Design review of a minibinder against an actinomycete leucine-rich repeat protein

The target is a leucine-rich repeat-containing protein from Actinomycetes, possibly a single domain of it. Its site consists of a strand near the N-terminus, the neighbouring helical surface and surrounding loops, including the C-terminal tail.

Target sequence: MALEHLELWLGVESYGGDHTVADLDGILSGARLPALRRLGLRNSEQQDEVAAAVAAAPVVARLEALSLGMGTLSDRGAEALLSGQPLTHLSALDLGHHFLSDAMAARLRSALPGVAVDVSDQQADDDWLYTAVSE

Starting binder, 63 residues: RLSKEFKTLKEAIEELLDNPDKVIEFIIDSSKEGKAENYSNGISVIDKDGNKYVVYIKDKEEQ

Computed backbone of the complex, before any changes:
């Protein structure tokens, strides 16, 4: 069987928060799941770090859809995505539930005009950062 | 052959990468028995028809 669509929600880290990002290396290499076309790495307290890892990840070149929402994604993570490899080949980029500024959300849409960029469910920019699913 | 739930997301990812067909089958079977039991993380696969199968992975004991 060739796995084409994988979704992870990374949750609240109780121990060793950075370890979850490093655990994604096997997925992000693109070599271990060669049929993967749709990948979600969601609901992380380290969403900016996940986004930075994705920005450099070989797997992204063959993805049709990428999801990085439901977590603590801020302008830092979005900047990392835009500074990395091209994402213009995606059909969809789902960032629903995020802490992006209005300016960054507009910048993502402007940089990815052929991509269905979902920046719904914007969270307050000065409040405690939290994931969509914490329990 | 997988007969029990994953204890961590790292374990689930490593097993998925090593034995993808077995883990996919496990997720499908476990999802059909279907109960979310944890607060934190999970893994899902979506088949070609759009059906989503989910298993939740407990990453911490809280009391």
């Amino acid at each position: 069987m060739a796995l084409e669509h994988l979704e992870l929600w990374l949750g609240v880290e109780s121990y060793g928060g950075d370890h979850t990002v490093a655990d994604l290396d096997g997925i992000l290499s693109g070599a271990r799941l060669p049929a993967l076309r749709r990948l979600g790495l969601r609901n992380s307290e380290q969403q900016d770090e996940v986004a930075a890892a994705v920005a450099a990840a070989p797997v992204v070149a063959r993805l049709e859809a990428l999801s990085l929402g439901m977590g603590t994604l801020s302008d830092r993570g979005a900047e990392a995505l835009l500074s990395g490899q091209p994402l213009t080949h995606l059909s969809a980029l789902d960032l629903g539930h995020h802490f992006l500024s209005d300016a960054m959300a507009a910048r993502l849409r402007s940089a990815l005009p052929g991509v269905a960029v979902d920046v719904s469910d914007q969270q307050a920019d000065d409040d405690w950062l939290y994931t969509a699913v914490s329990e | 052959r997988l007969s029990k739930e994953f204890k961590t997301l790292k374990e689930a990812i490593e097993e998925l990468l090593d034995n993808p067909d077995k883990v996919i089958e496990f997720i499908i079977d476990s999802s059909k028995e279907g109960k979310a039991e944890n607060y934190s993380n999970g893994i899902s696969v979506i088949d070609k028809d759009g059906n989503k199968y989910v298993v939740y992975i407990k990453d911490k004991e809280e009391q």

The binder's first strand pairs with the target strand, while its first helix lies against the adjacent surface. All complexes here are modelled, so the structures and binding outcomes are predictions rather than measurements. Each mutant is made from, and compared with, the best design so far, called the reference. Residues belong to the binder unless assigned to the target.

1. Leu16 to Val with Lys60 to Glu is predicted to impair binding. Leu16, in the first helix, rests against target Leu3 and Leu6, while loop residue Lys60 has no steady partner. The mutant cannot be placed confidently. Valine is shorter and less suited to a helix, which may matter, but the charge reversal could also contribute.

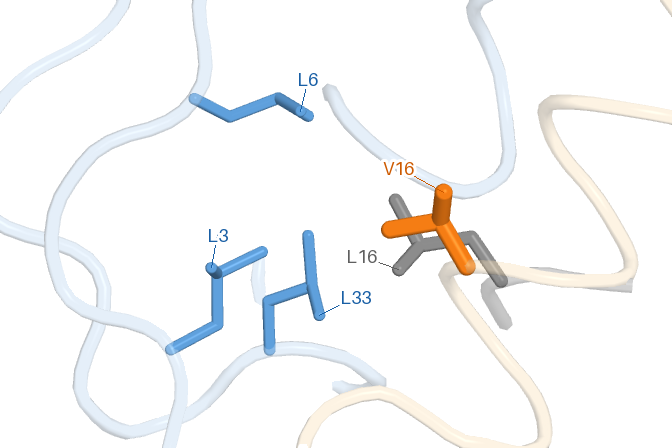
Leu16 to Val beside target Leu3, Leu6 and Leu33, with the old side chain gray, the new one orange and target residues blue. Throughout, dashed lines are the polar contacts of just the one model drawn; the text goes by what most predictions agree on, which may be fewer bonds.

2. Ile46 to Phe with Tyr56 to Met is predicted to be harmless, without a gain, so the reference stays. Phe46 keeps the first strand's backbone hydrogen bond and packing with target His5 and also reaches target Glu7. Position 56, in the second strand, has no lasting contact either way. Elsewhere, Ser40 gains target Val133 and Ile43 loses target Leu6.

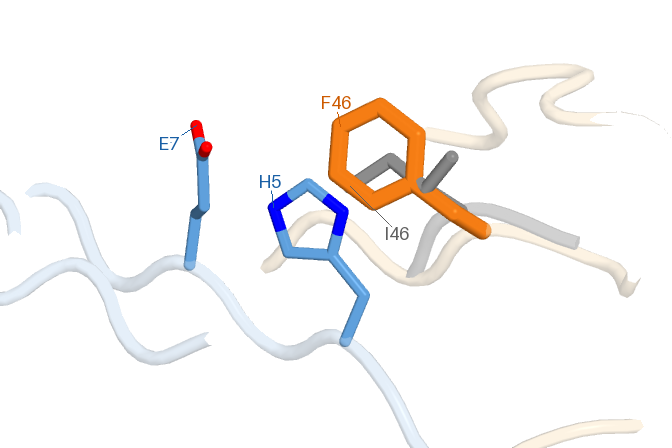
Ile46 to Phe with target His5 and Glu7.

3. Leu16 to Lys with Asp59 to Glu comes out behind in the prediction. No reliable complex emerges. Lysine would bring a charge to target Leu3 and Leu6, probably a poor match, and glutamate retains the negative charge that loop residue Asp59 holds near target Glu13.

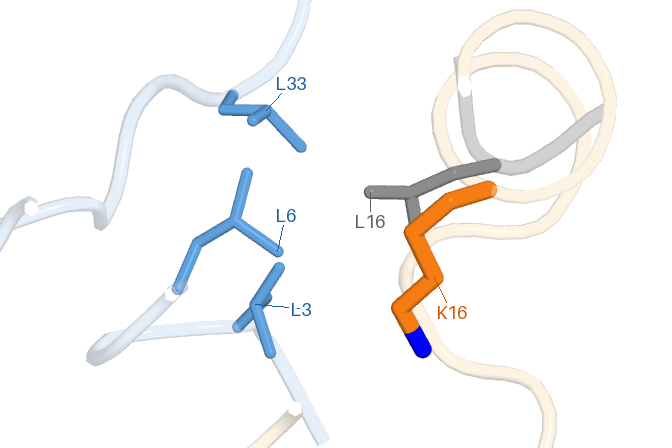
Leu16 to Lys near target Leu3, Leu6 and Leu33.

4. For Leu9 to Phe with Asp21 to Tyr, the predicted effect is negative. In the reference, Leu9 of the first helix meets target Leu10, and Asp21 of the second meets target Met1. Either aromatic ring may be too bulky, though the mutant's placement is too uncertain to tell.

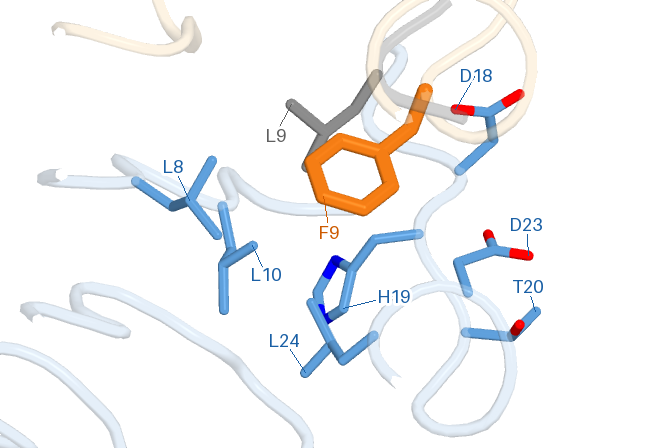
Leu9 to Phe among target Leu8, Leu10, His19 and Leu24.

5. Leu16 to Asp with Tyr39 to Phe is predicted to diminish binding sharply. Loop residue Tyr39 only grazes target Val133 and Ser134, so a carboxylate against target Leu3 and Leu6 seems the likelier problem, although there is no trustworthy pose to inspect. Three replacements of Leu16 now suggest a preference for leucine, none of them in isolation.

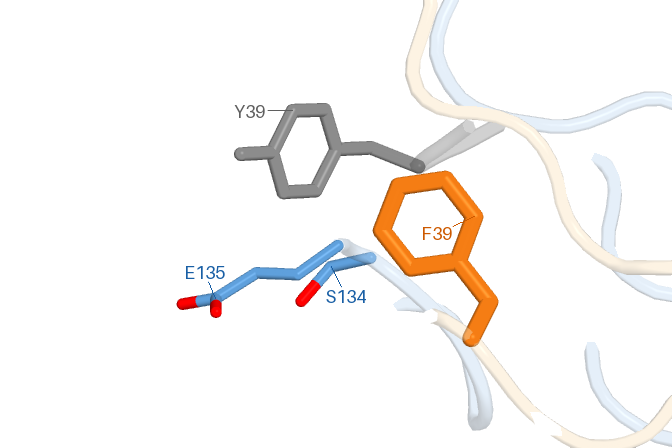
Tyr39 to Phe near target Ser134 and Glu135, with the mutant laid onto the reference pose.

6. Asn41 to Met with Ser44 to His is predicted to be harmful. Loop residue Asn41 lightly brushes target Trp9, Leu10 and Gly11. Ser44 pairs its backbone with target Glu7 and sits against target Trp9, where histidine might be crowded. The model does not settle on a binding mode.

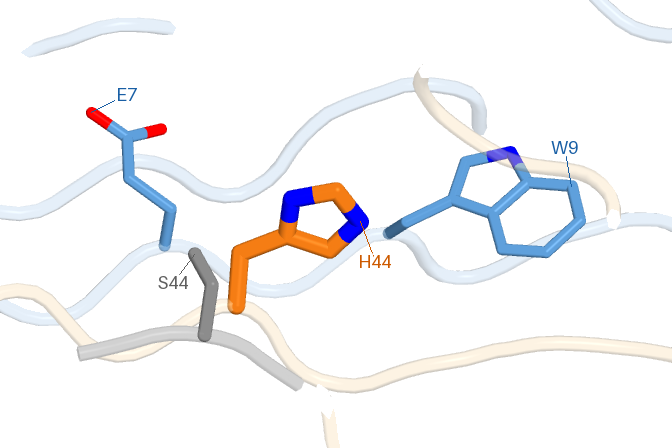
Ser44 to His beside target Glu7 and Trp9.

7. Asn38 to Arg with Glu61 to Tyr is predicted to improve binding, and this mutant becomes the reference. Neither loop position had a steady contact. Arg38 still has none, but Tyr61 lies against target Tyr15, a plausible source of the gain. Lys48 also forms a salt bridge with target Glu4, and Asp59 no longer sits near the like charge of target Glu13, while Ser40 loses its backbone bond to target Gly11. Neither mutation can be credited alone.

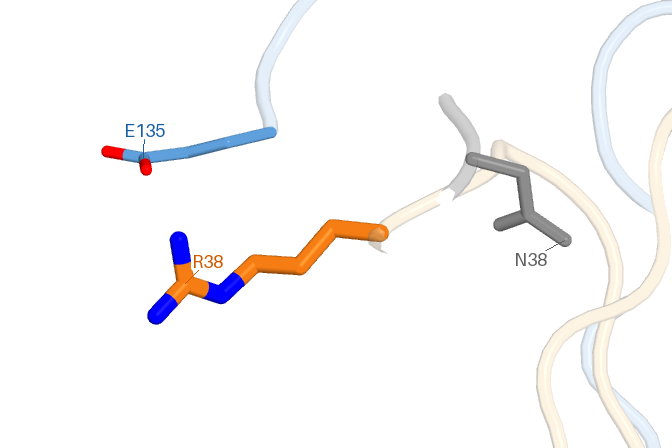
Asn38 to Arg near target Glu135, with the old binder laid onto the new pose.

8. Leu17 to Ile with Lys60 to Leu falls behind the new reference in the prediction. Leu17, in the first helix, nestles against target Gly26, Arg32 and Leu33. Isoleucine keeps only the packing with target Gly26 and a backbone hydrogen bond to target Arg32, perhaps because it branches closer to the backbone. Leu60 gives up the contact Lys60 now makes with target Tyr15, and Ile13, Leu16 and Ile43 lose hydrophobic packing too.

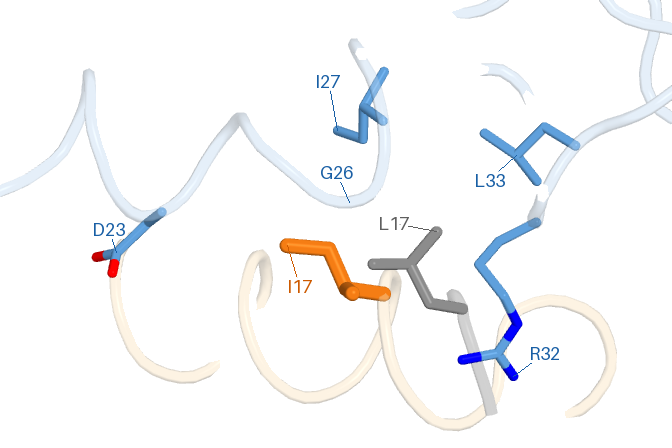
Leu17 to Ile with target Gly26, Ile27, Arg32 and Leu33.

9. Pro20 to Val with Lys52 to Glu is predicted to diminish binding. Either side chain at position 20, in the second helix, merely skims the target. Lys52, in the second strand, lies against target Trp9, whereas Glu52 has no stable contact, and Ile43 loses target Leu6. A long cationic side chain may suit the indole ring better than a carboxylate does.

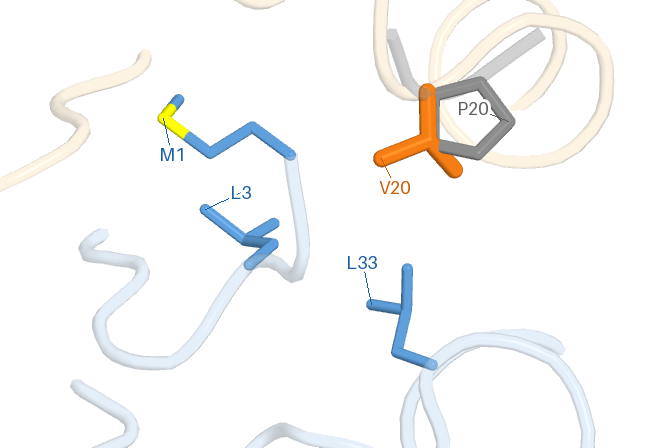
Pro20 to Val near target Met1, Leu3 and Leu33.

10. Ser40 to Ile with Asp47 to Trp has a strongly negative predicted effect. The loop backbone at Ser40 hydrogen-bonds to target Asn43, while Asp47, in the first strand, has no regular partner. The mutant's position is unresolved. Isoleucine may crowd the loop, or tryptophan may disturb the binder's own fold.

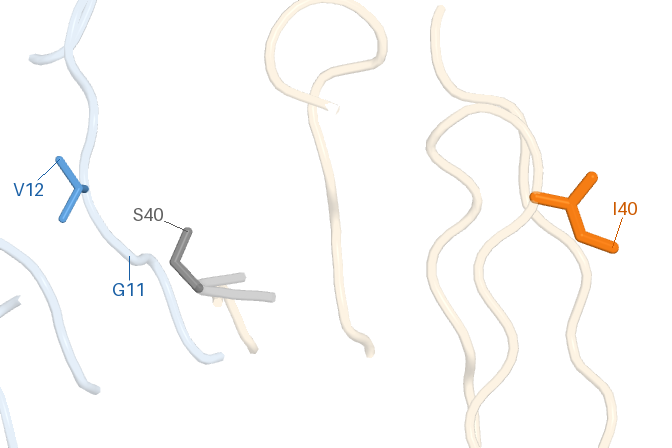
Ser40 to Ile beside target Gly11 and Val12, with the mutant laid onto the reference pose.

11. Ile46 to Val with Asp59 to Tyr is predicted to impair binding. Val46 preserves the contacts with target His5, Tyr59 newly reaches target Gly16 and Gly17, and Ser40 regains its bond to target Gly11. The salt bridge from Lys48 to target Glu4 disappears, but the contacts do not clearly explain the result.

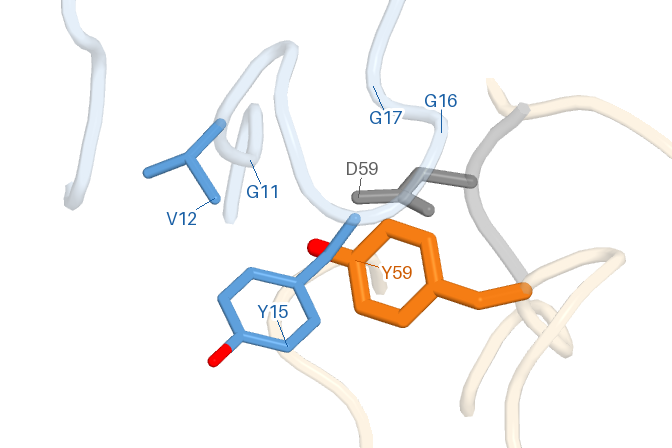
Asp59 to Tyr near target Tyr15, Gly16 and Gly17, with the old binder laid onto the new pose.

12. Asn41 to Met with Ile43 to Arg comes out far behind in the prediction. No dependable pose is found. Methionine cannot reproduce the side-chain hydrogen bond from Asn41 to the backbone of target Gly11. Arginine would put a long, charged group where Ile43 meets target Leu6 and Leu8, which is probably costly.

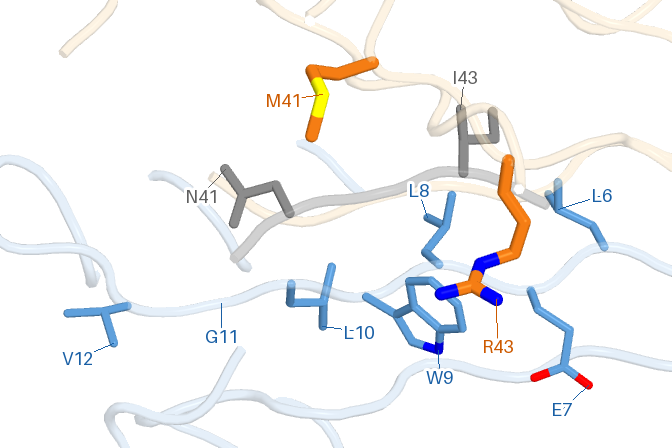
Asn41 to Met and Ile43 to Arg along target Leu6 through Val12, with the mutant laid onto the reference pose.

13. Lys10 to Ser with Gly42 to Ala is predicted to be very harmful. Lys10 reaches from the first helix to target Asp23, and Gly42 pairs its backbone with target Trp9. Serine lacks the length and charge that complement the aspartate, while alanine can in principle keep a backbone bond. Without a credible complex, the two effects cannot be separated here.

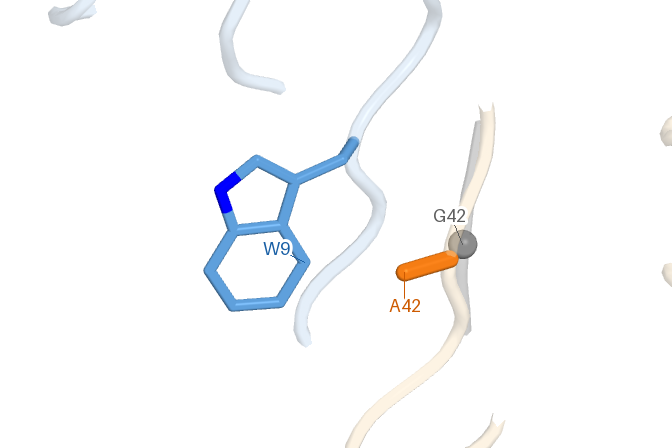
Gly42 to Ala beside target Trp9.

14. Ile43 to Arg with Tyr61 to Ser is predicted to impair binding severely. Serine removes the ring that meets target Tyr15, and arginine again replaces the partner of target Leu6 and Leu8. Both Arg43 mutants fail to dock convincingly, suggesting that this position needs a hydrophobic side chain.

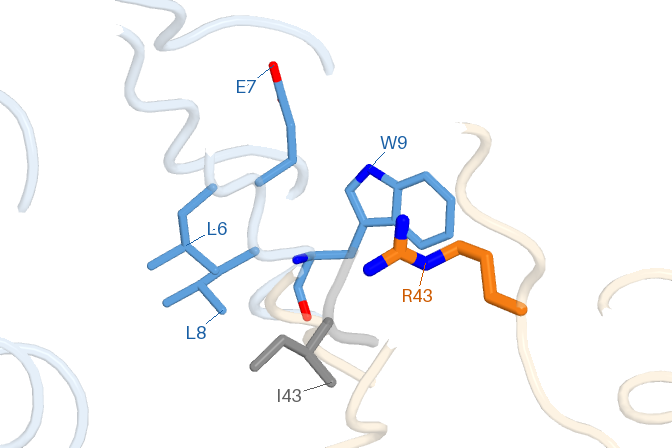
Ile43 to Arg along target Leu6 through Trp9, with the mutant laid onto the reference pose.

15. Leu17 to Gln with Tyr61 to Trp comes out about level in the prediction and is not carried forward. Gln17 loses target Leu33 but hydrogen-bonds to the backbone of target Asp23, Gly26 and Ile27, and Trp61 trades target Tyr15 for target Glu13 and Ser14. New contacts, including a salt bridge from Lys10 to target Asp23, may offset the packing lost at Ile13, Leu16 and Ile43.

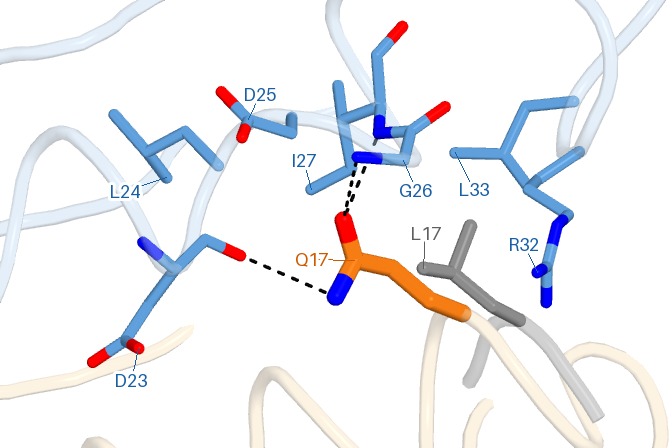
Leu17 to Gln among target Asp23, Gly26, Ile27, Arg32 and Leu33.

16. For Gly42 to Trp with Ile46 to Ser, the predicted effect is strongly negative. These strand positions make backbone bonds to target Trp9 and His5, respectively. Tryptophan may be too large at 42, and serine offers less packing surface and strand propensity than isoleucine. The modelled arrangement is too doubtful to distinguish these causes.

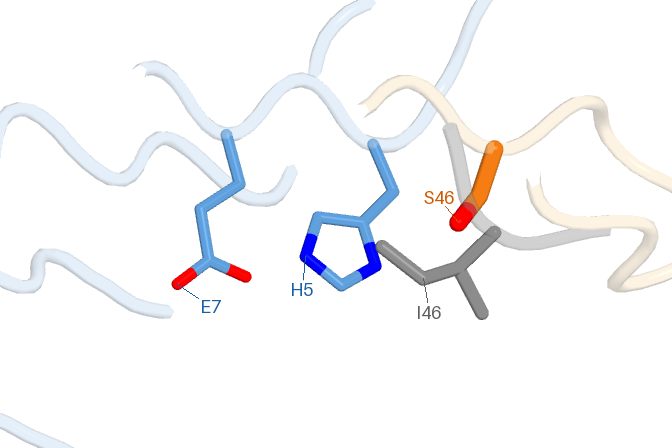
Ile46 to Ser with target His5 and Glu7.

17. Asn41 to Gln with Gly42 to Ala is predicted to boost binding greatly, and both mutations enter the reference. Where Asn41 bonded to the backbone of target Gly11, Gln41 bonds to that of target Leu10 and leans against that residue. Ala42 keeps the backbone pairing and adds packing on target Trp9, which Arg38 now also touches, and Ser40 gains target Ser134. A methyl group may fill space that glycine leaves empty. Since mutant 13 also carries Ala42, its setback probably reflects Ser10, or alanine's value depends on Gln41.

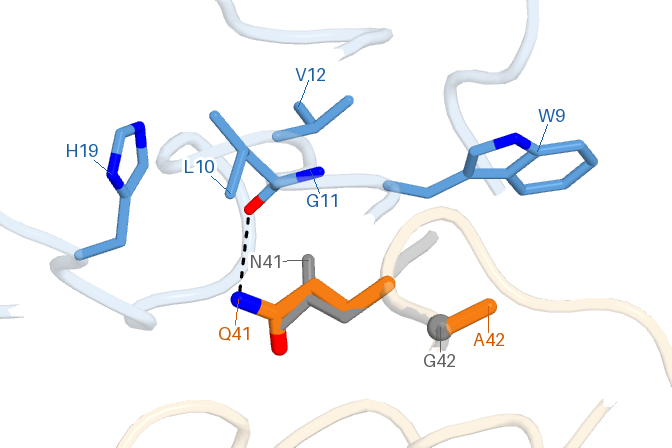
Asn41 to Gln and Gly42 to Ala with target Trp9, Leu10, Gly11, Val12 and His19.

18. Leu17 to Asp with Pro20 to Phe ends far behind in the prediction. The binder has no well-defined placement. Aspartate, short and charged, may provide neither leucine's packing nor glutamine's hydrogen-bond donor. Phenylalanine also adds bulk where Pro20 just brushes target Leu33.

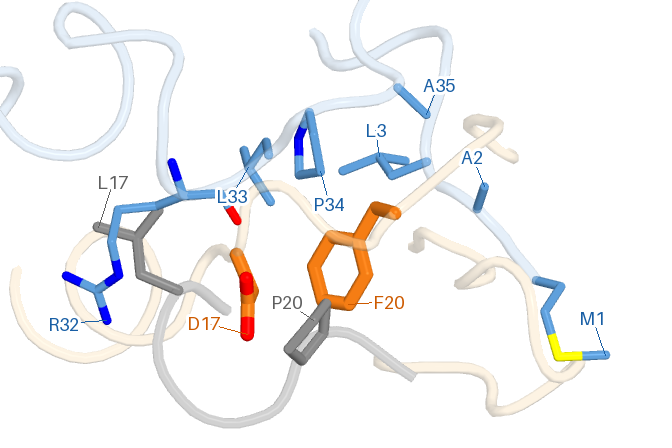
Leu17 to Asp and Pro20 to Phe near target Met1, Leu3, Arg32 and Leu33, with the mutant laid onto the reference pose.

The best design overall is mutant 17, which carries Asn38 to Arg, Asn41 to Gln, Gly42 to Ala and Glu61 to Tyr. It comes out far ahead of the start in the prediction, with a confidently modelled interface.

Final sequence: RLSKEFKTLKEAIEELLDNPDKVIEFIIDSSKEGKAERYSQAISVIDKDGNKYVVYIKDKYEQ

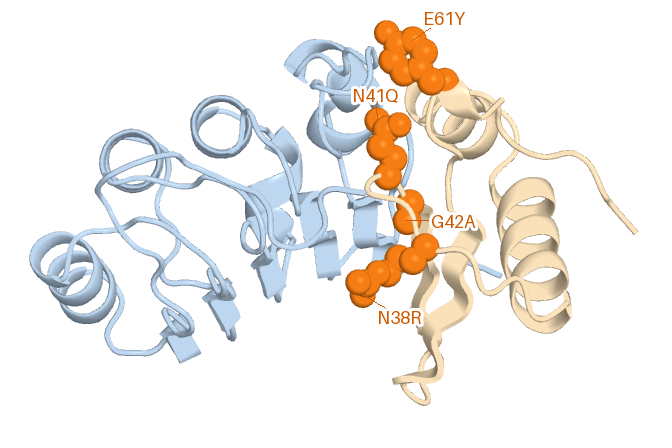
The final complex, with the target pale blue, the binder pale orange and side chains that differ from the start as orange spheres.

The predictions favor a binder that pairs positions 42, 44 and 46 with the backbone of target Trp9, Glu7 and His5, and covers the adjacent hydrophobic surface with Leu9, Ile13, Leu16, Ile24, Ile43 and Val45. Position 17 suits leucine and appears to accept glutamine, while 46 suits isoleucine and appears to accept phenylalanine. Around target Trp9 and Leu10, the preferred combination is Gln41 with a small Ala42, flanked by Arg38 and Tyr56. At the rim, the best model has an aromatic residue at 61 and salt bridges from Lys10, Asp18 and Lys48 to target Asp23, Arg32 and Glu4.

The predictions disfavor charge at 16 or 43, valine at 16, isoleucine or aspartate at 17, serine at 10 or 46, and bulky replacements at 40, 42 or 44. Because every mutant carries two mutations, each single-position preference remains an inference.